# Tuning a nanobody against a bacterial isomerase

Target, 5-carboxymethyl-2-hydroxymuconate isomerase from Rhodobacterales: MPHADLKYSPDLSFDPQAMFTAIEQTILAHDSGSGDCKCRSYPAEASNHTHLLIEISMLTKPHRDEAFTRTLRDAIAAAVKHHLTQSCYISLAITYSDAMYLTDRHDVG

Starting nanobody: QVQLVESGGGLVQPGGSLRLSCAASGFTISDKYMSWVRQAPGEGFEWVSSILPDGIAIDGDSAKGRFTTSRDDAKNTLYLQMSNLQPEDTGVYYCATGGPYSPEDGGGSWGQGTQVTVSS

Computed backbone of the complex, before any changes:
């Protein structure tokens, strides 16, 4: 149940669906039990500098230690850069949720 | 049945080069995130590099600037071109589907590995 928030300066242009696919594929490849990653993009109304900030949240699990996280972080960053055609700052954070985090499916029927 | 078979390992002197191959069967290699992973004697597994389905190759710290990962879709084969090899590169090199830290979920397949020895 990972989430990815892509926050970016309005002068930065990229294909959001290609970016989301790259992020999701990379997470699933490193941890097949992670499930689908819910991705969103947020163009800033105002900003300075040309930049992309990616914030990824995942559940805390014993195998998601420092070595796992470092490898995943670097793999996602490299995959994302392939989809960027403009010079920009890029920052990427992976954060792990604790037991108070709720993930659920709401079905209407 | 998914099968991965590595080859191309051997004994090489420091500064030398090797090209490793990983022949895949039972699936289309371009549909998968593929990785090279190595294990030095008495150590854990170290991520070397990966290639995404769209053909983007990404490198771990040990591979940056010295190793090139590529794929030949017609031959269903993954490659690792290694250059400027050093004794620290000695180990068994594995081809795998997925990343090196995929825990016991059984989602990834690994080959049996090919030995690379860098010694004078």
């Amino acid at each position: 149940m990972p989430h990815a928030d892509l926050k970016y300066s309005p002068d930065l242009s990229f294909d959001p669906q290609a970016m989301f696919t790259a992020i999701e594929q990379t997470i699933l490849a490193h941890d097949s039990g992670s499930g689908d990653c819910k991705c969103r993009s947020y163009p800033a109304e105002a900003s300075n500098h040309t930049h992309l900030l990616i914030e990824i949240s995942m559940l805390t699990k014993p195998h998601r230690d420092e070595a796992f996280t470092r490898t995943l972080r670097d793999a996602i960053a490299a995959a994302v850069k392939h989809h960027l055609t403009q010079s920009c700052y890029i920052s990427l954070a992976i954060t792990y949720s604790d037991a108070m985090y709720l993930t659920d499916r709401h079905d209407v029927g | 049945q998914v099968q991965l078979v590595e080859s191309g390992g051997g004994l090489v002197q420091p500064g030398g080069s090797l090209r490793l191959s990983c022949a895949a069967s039972g699936f289309t290699i371009s549909d998968k995130y593929m990785s090279w992973v190595r294990q030095a004697p008495g150590e854990g597994f170290e991520w070397v590099s990966s290639i995404l389905p769209d053909g983007i190759a990404i490198d771990g710290d040990s591979a940056k600037g010295r190793f090139t990962t590529s794929r030949d879709d017609a031959k269903n084969t993954l490659y690792l071109q290694m250059s400027n090899l050093q004794p620290e590169d000695t180990g068994v090199y594995y081809c795998a589907t997925g990343g090196p830290y995929s825990p016991e979920d059984g989602g990834g397949s690994w080959g049996q590995g090919t030995q690379v020895t860098v010694s004078s």

The site is mostly helical. The nanobody's CDR1 meets the target around A29 and H30, CDR2 lies along target residues A75 to H82, and CDR3 reaches target A67, F68 and T71 and the nearby loops. Numbering is sequential along each chain, with no antibody scheme, and every mutation is in the binder. All structures and outcomes here come from computation, and none has been measured.

## 1. Y to T at position 33

Problem: In CDR1, Y33 rests against target T26, A29 and H30 and hydrogen-bonds to H30. How does threonine fare?

Solution: The design ranks lower, with no reliable placement on the target. Threonine keeps a hydroxyl but is probably too short to reach the same partners.

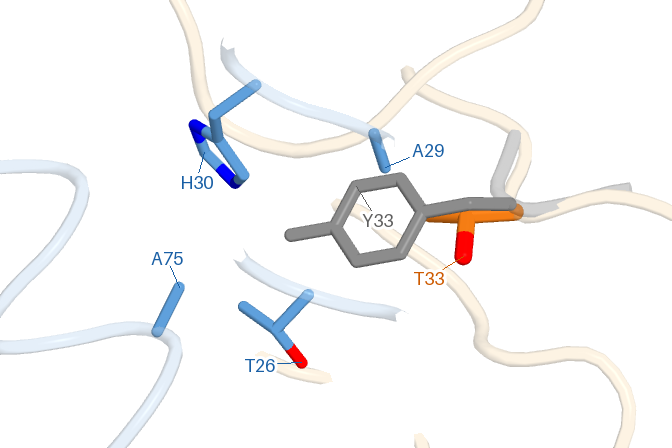
Y to T at position 33, overlaid on the earlier pose near target T26, A29 and H30, with the old side chain gray, the new one orange and target residues blue. Throughout, dashed lines are the polar contacts of just the one model drawn; the discussion ignores those that don't recur across predictions.

## 2. G to E at position 98

Problem: G98 in CDR3 only grazes target A29. What does glutamate do here?

Solution: The predicted effect is negative, and the binding geometry is uncertain. A charged side chain may be hard to accommodate, or the loop may need glycine's flexibility.

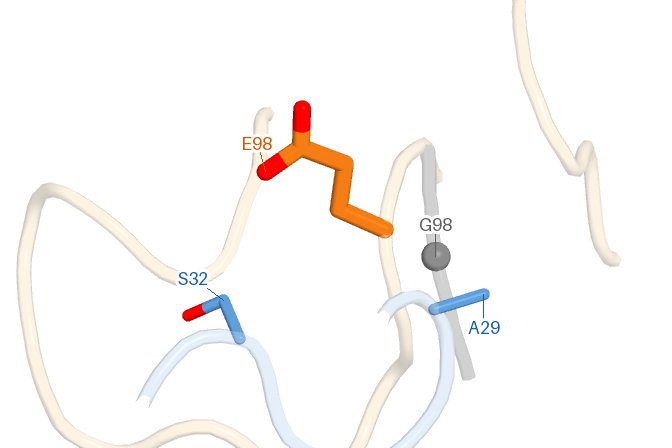
G to E at position 98, overlaid on the earlier pose near target A29 and S32.

## 3. Y to F at position 33

Problem: Binder Y33 touches target T26 and A29 and hydrogen-bonds to H30. What if phenylalanine removes only its hydroxyl?

Solution: This is a poorer predicted binder, without dependable contacts. The ring alone seems insufficient, suggesting that the bond to target H30 matters.

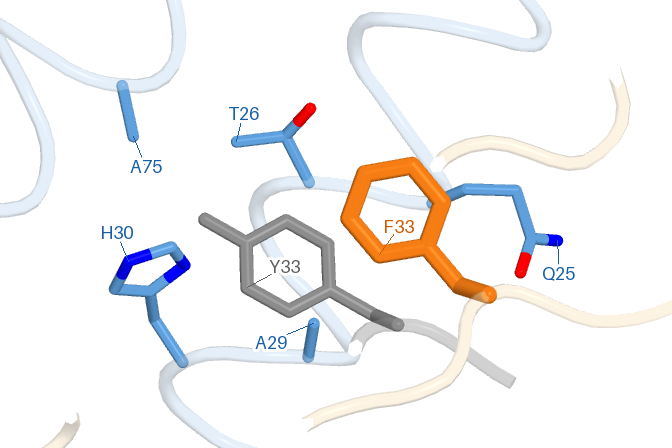
Y to F at position 33, near target T26, A29 and H30.

## 4. I to F at position 58

Problem: I58 in CDR2 sits against target A75 and A78. How does an aromatic ring compare?

Solution: It ranks worse, and no clear binding mode emerges. These alanines offer a shallow hydrophobic surface that isoleucine may already fit closely.

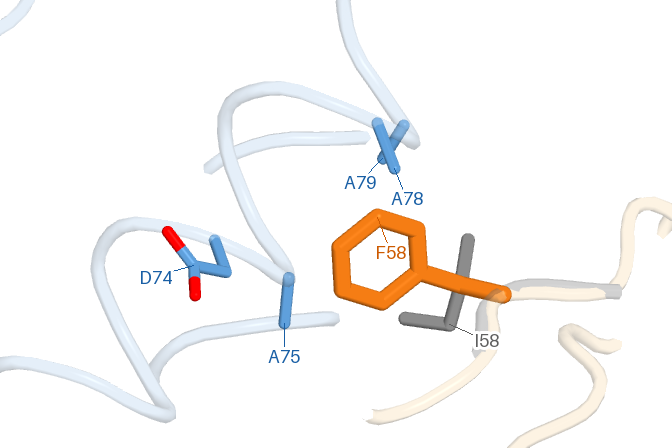
I to F at position 58, overlaid on the earlier pose near target A75, A78 and A79.

## 5. P to A at position 100

Problem: P100 in CDR3 leans on target T71. What happens with alanine?

Solution: The mutation is predicted to be harmful and leaves the interface uncertain. Proline's ring probably shapes the loop as well as supplying contact.

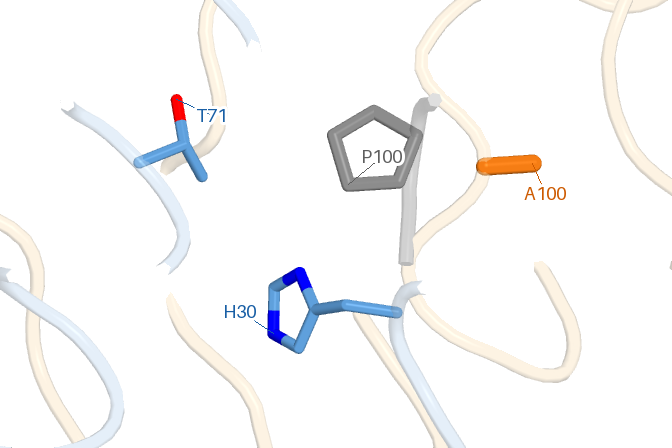
P to A at position 100, near target H30 and T71.

## 6. I to N at position 56

Problem: I56 in CDR2 lies against target H82. How does the similarly sized asparagine do?

Solution: The design ranks lower and cannot be positioned with confidence. A polar amide probably covers the histidine ring less well than a hydrocarbon does.

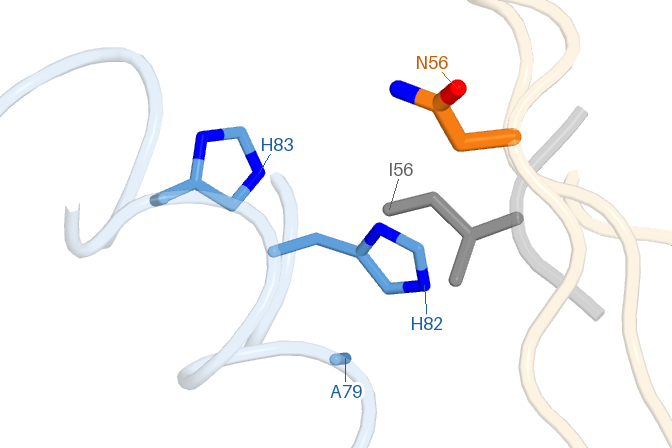
I to N at position 56, near target A79, H82 and H83.

## 7. I to P at position 58

Problem: Binder I58 covers target A75 and A78. What is the effect of proline?

Solution: The predicted effect is negative, with no trustworthy pose. Proline has less reach and lacks a backbone NH, so it may both lose contact and distort CDR2.

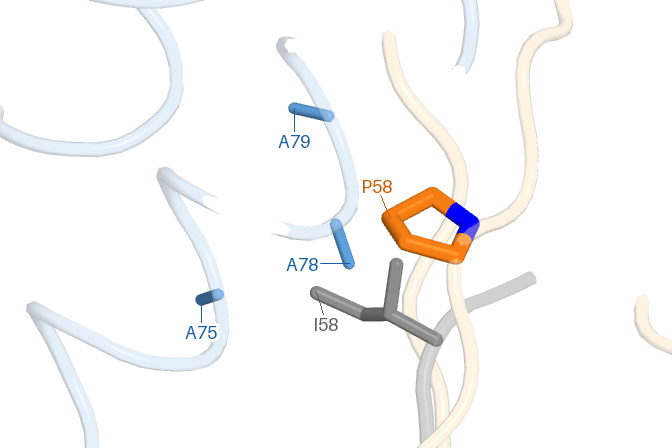
I to P at position 58, near target A75, A78 and A79.

## 8. Y to F at position 101

Problem: Y101 in CDR3 nestles against target A67, F68 and T71. What if phenylalanine removes its hydroxyl?

Solution: The design ranks far higher and becomes the best design so far, so F101 is carried forward. The ring touches the same residues, so the contacts alone do not explain the gain. This largely nonpolar patch may prefer a ring with no hydroxyl that has to shed water.

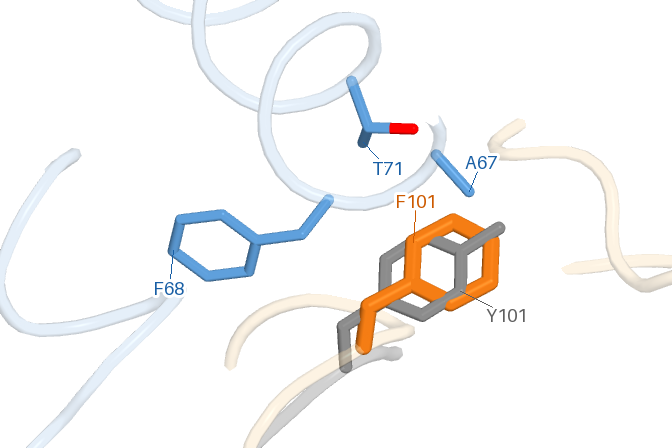
Y to F at position 101, near target A67, F68 and T71.

## 9. L to P at position 52

Problem: L52 in CDR2 makes only glancing contact with target Q25. How does proline compare?

Solution: It ranks far worse than the best design so far, and its placement is unresolved. Proline may strain the loop while offering less surface to the target.

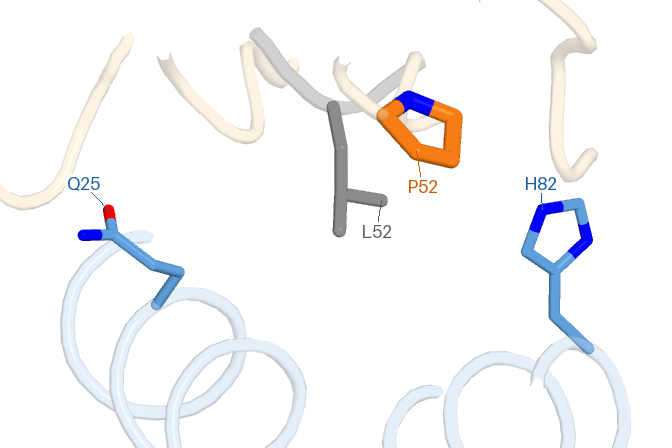
L to P at position 52, near target Q25 and H82.

## 10. G to Q at position 99

Problem: G99 in CDR3 forms a hydrogen bond with target A29, backbone to backbone. What does adding glutamine's side chain do?

Solution: It is predicted to be very harmful, and no convincing arrangement results. Such a close approach of backbones probably leaves little room for a side chain.

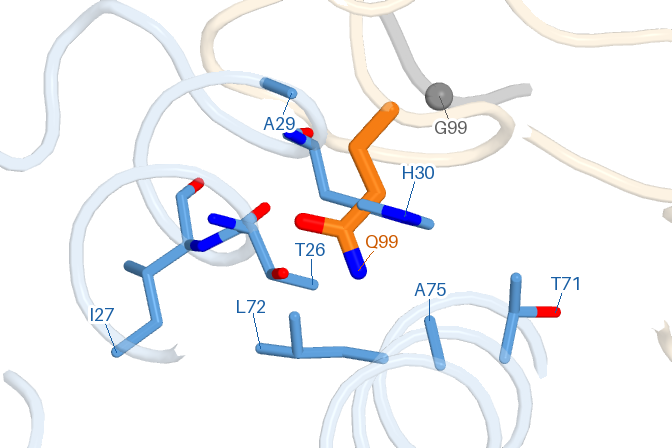
G to Q at position 99, overlaid on the earlier pose near target A29, H30 and T71.

## 11. L to G at position 52

Problem: Binder L52 just brushes target Q25. What happens when glycine removes the side chain?

Solution: The design ranks much lower, with an uncertain interface. Despite its slight contact, leucine may support neighbouring residues, and glycine may loosen CDR2.

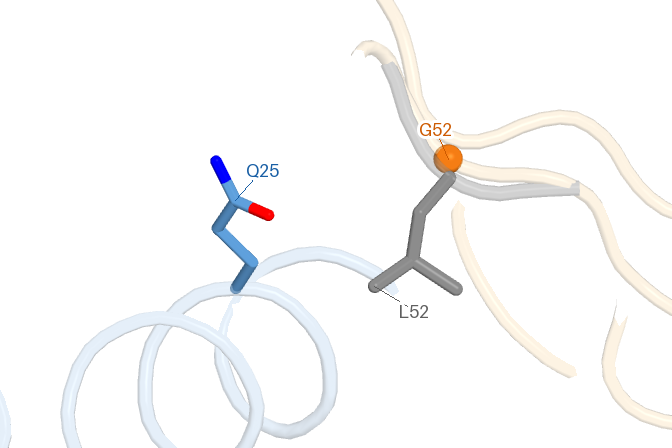
L to G at position 52, overlaid on the earlier pose near target Q25.

## 12. F to I at position 101

Problem: Binder F101 contacts target A67, F68 and T71. How does isoleucine, also hydrophobic, fare?

Solution: This is a much poorer predicted binder, lacking a reliable pose. A shorter, branched side chain probably cannot cover the patch as a flat ring does.

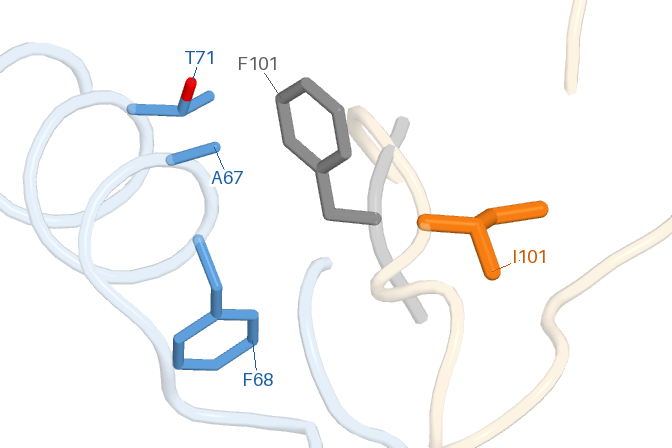
F to I at position 101, overlaid on the earlier pose near target A67, F68 and T71.

## 13. G to Y at position 98

Problem: Binder G98 scarcely meets target A29. What does tyrosine bring?

Solution: The predicted effect is strongly negative, and the new contacts cannot be assigned. Since glutamate also ranks lower, the likely constraint is space or backbone shape more than charge.

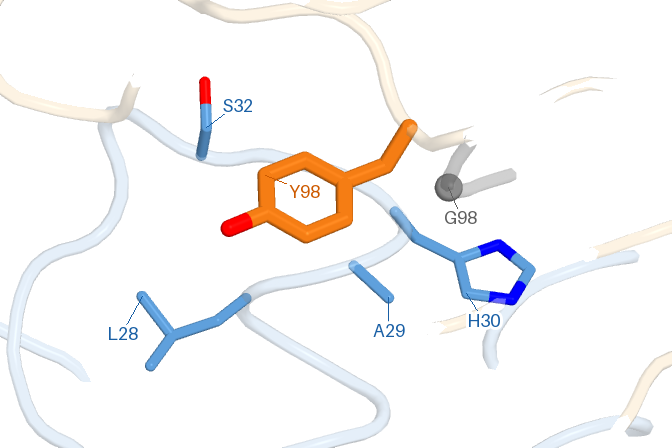
G to Y at position 98, overlaid on the earlier pose near target A29, H30 and S32.

## 14. G to Y at position 99

Problem: The main chain of binder G99 hydrogen-bonds to that of target A29. How does tyrosine do here?

Solution: The design ranks far worse, with no well-defined binding mode. Like glutamine, tyrosine may push the two backbones apart.

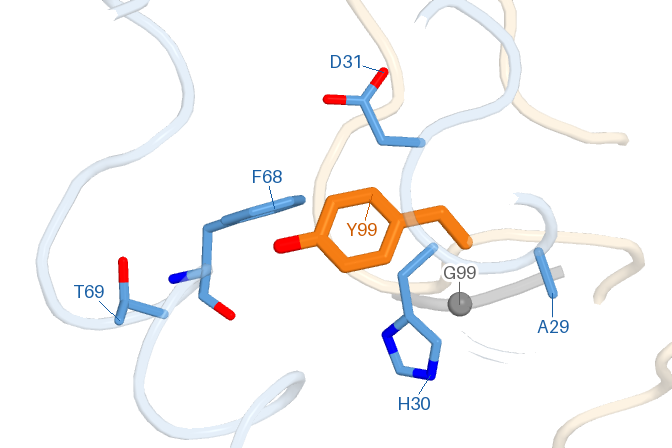
G to Y at position 99, overlaid on the earlier pose near target A29, H30 and F68.

## 15. L to F at position 52

Problem: Binder L52 lightly touches target Q25. What happens with phenylalanine?

Solution: This is a much better predicted binder, and F52 joins F101 in the best design so far. The new ring lies against target Q25 and A79, while binder Y33 loses its contact with target T26. The ring probably fills space between the two helices that leucine, proline and glycine leave open, outweighing that loss.

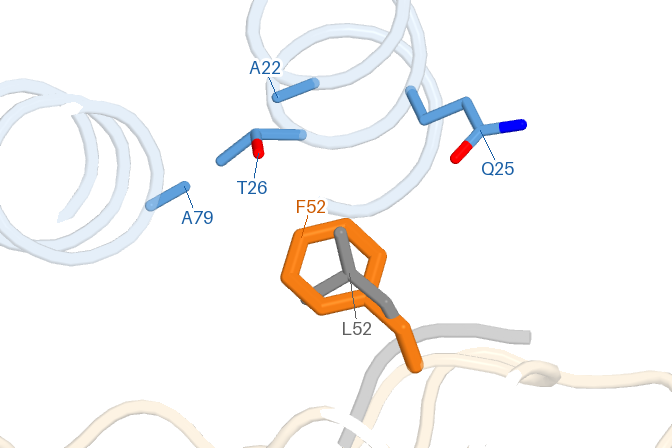
L to F at position 52, near target A22, Q25, T26 and A79.

## 16. F to W at position 101

Problem: Binder F101 rests on target A67, F68 and T71. How does the larger tryptophan compare?

Solution: It ranks far lower, so F101 stays. Tryptophan touches the same residues, which leaves the drop unexplained by contacts. Its bulk or polar NH may suit the patch poorly.

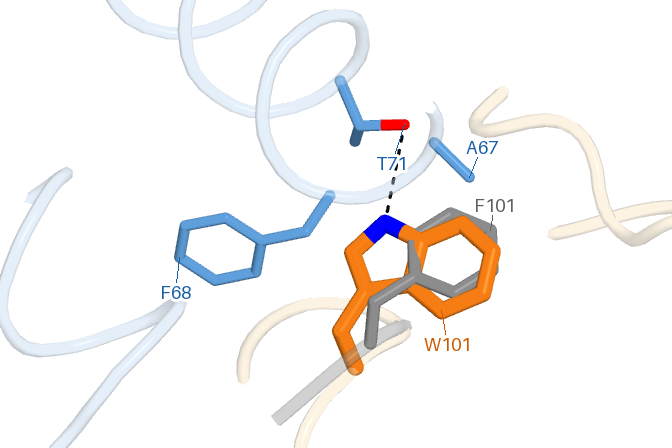
F to W at position 101, near target A67, F68 and T71.

## What the target wants

The best design overall combines L to F at position 52 with Y to F at position 101. It ranks far better than the starting nanobody, and its interface is predicted with moderate confidence.

Final nanobody: QVQLVESGGGLVQPGGSLRLSCAASGFTISDKYMSWVRQAPGEGFEWVSSIFPDGIAIDGDSAKGRFTTSRDDAKNTLYLQMSNLQPEDTGVYYCATGGPFSPEDGGGSWGQGTQVTVSS

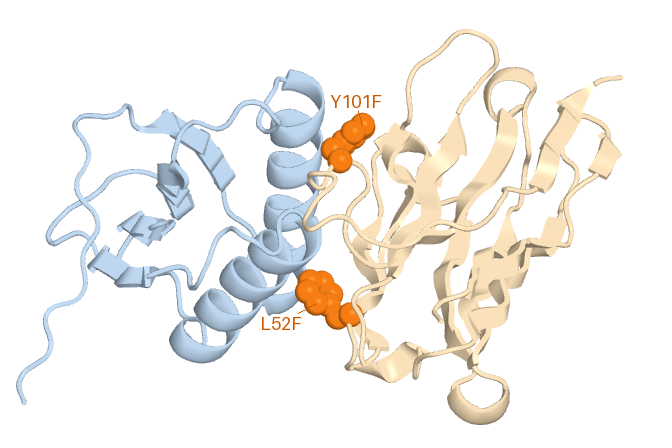
The whole final complex, with the target pale blue, the binder pale orange and the mutated side chains F52 and F101 as orange spheres.

The predictions favor phenylalanine at two binder positions: 52, spanning target Q25 and A79, and 101, against target A67, F68 and T71. The preference at 101 is narrow, since tyrosine, isoleucine and tryptophan all rank far below it.

Around these rings, the predictions favor keeping binder Y33 for its hydrogen bond to target H30, I56 against target H82, and I58 on the target's alanine patch. In CDR3 they favor G98, G99 and P100, which probably let the loop approach target A29 and T71 closely.

The changes they disfavor are large side chains at those glycines, alanine at 100, proline at 52 or 58, glycine at 52, a polar amide at 56, a bulky ring at 58, and loss of either the ring or the hydroxyl at 33.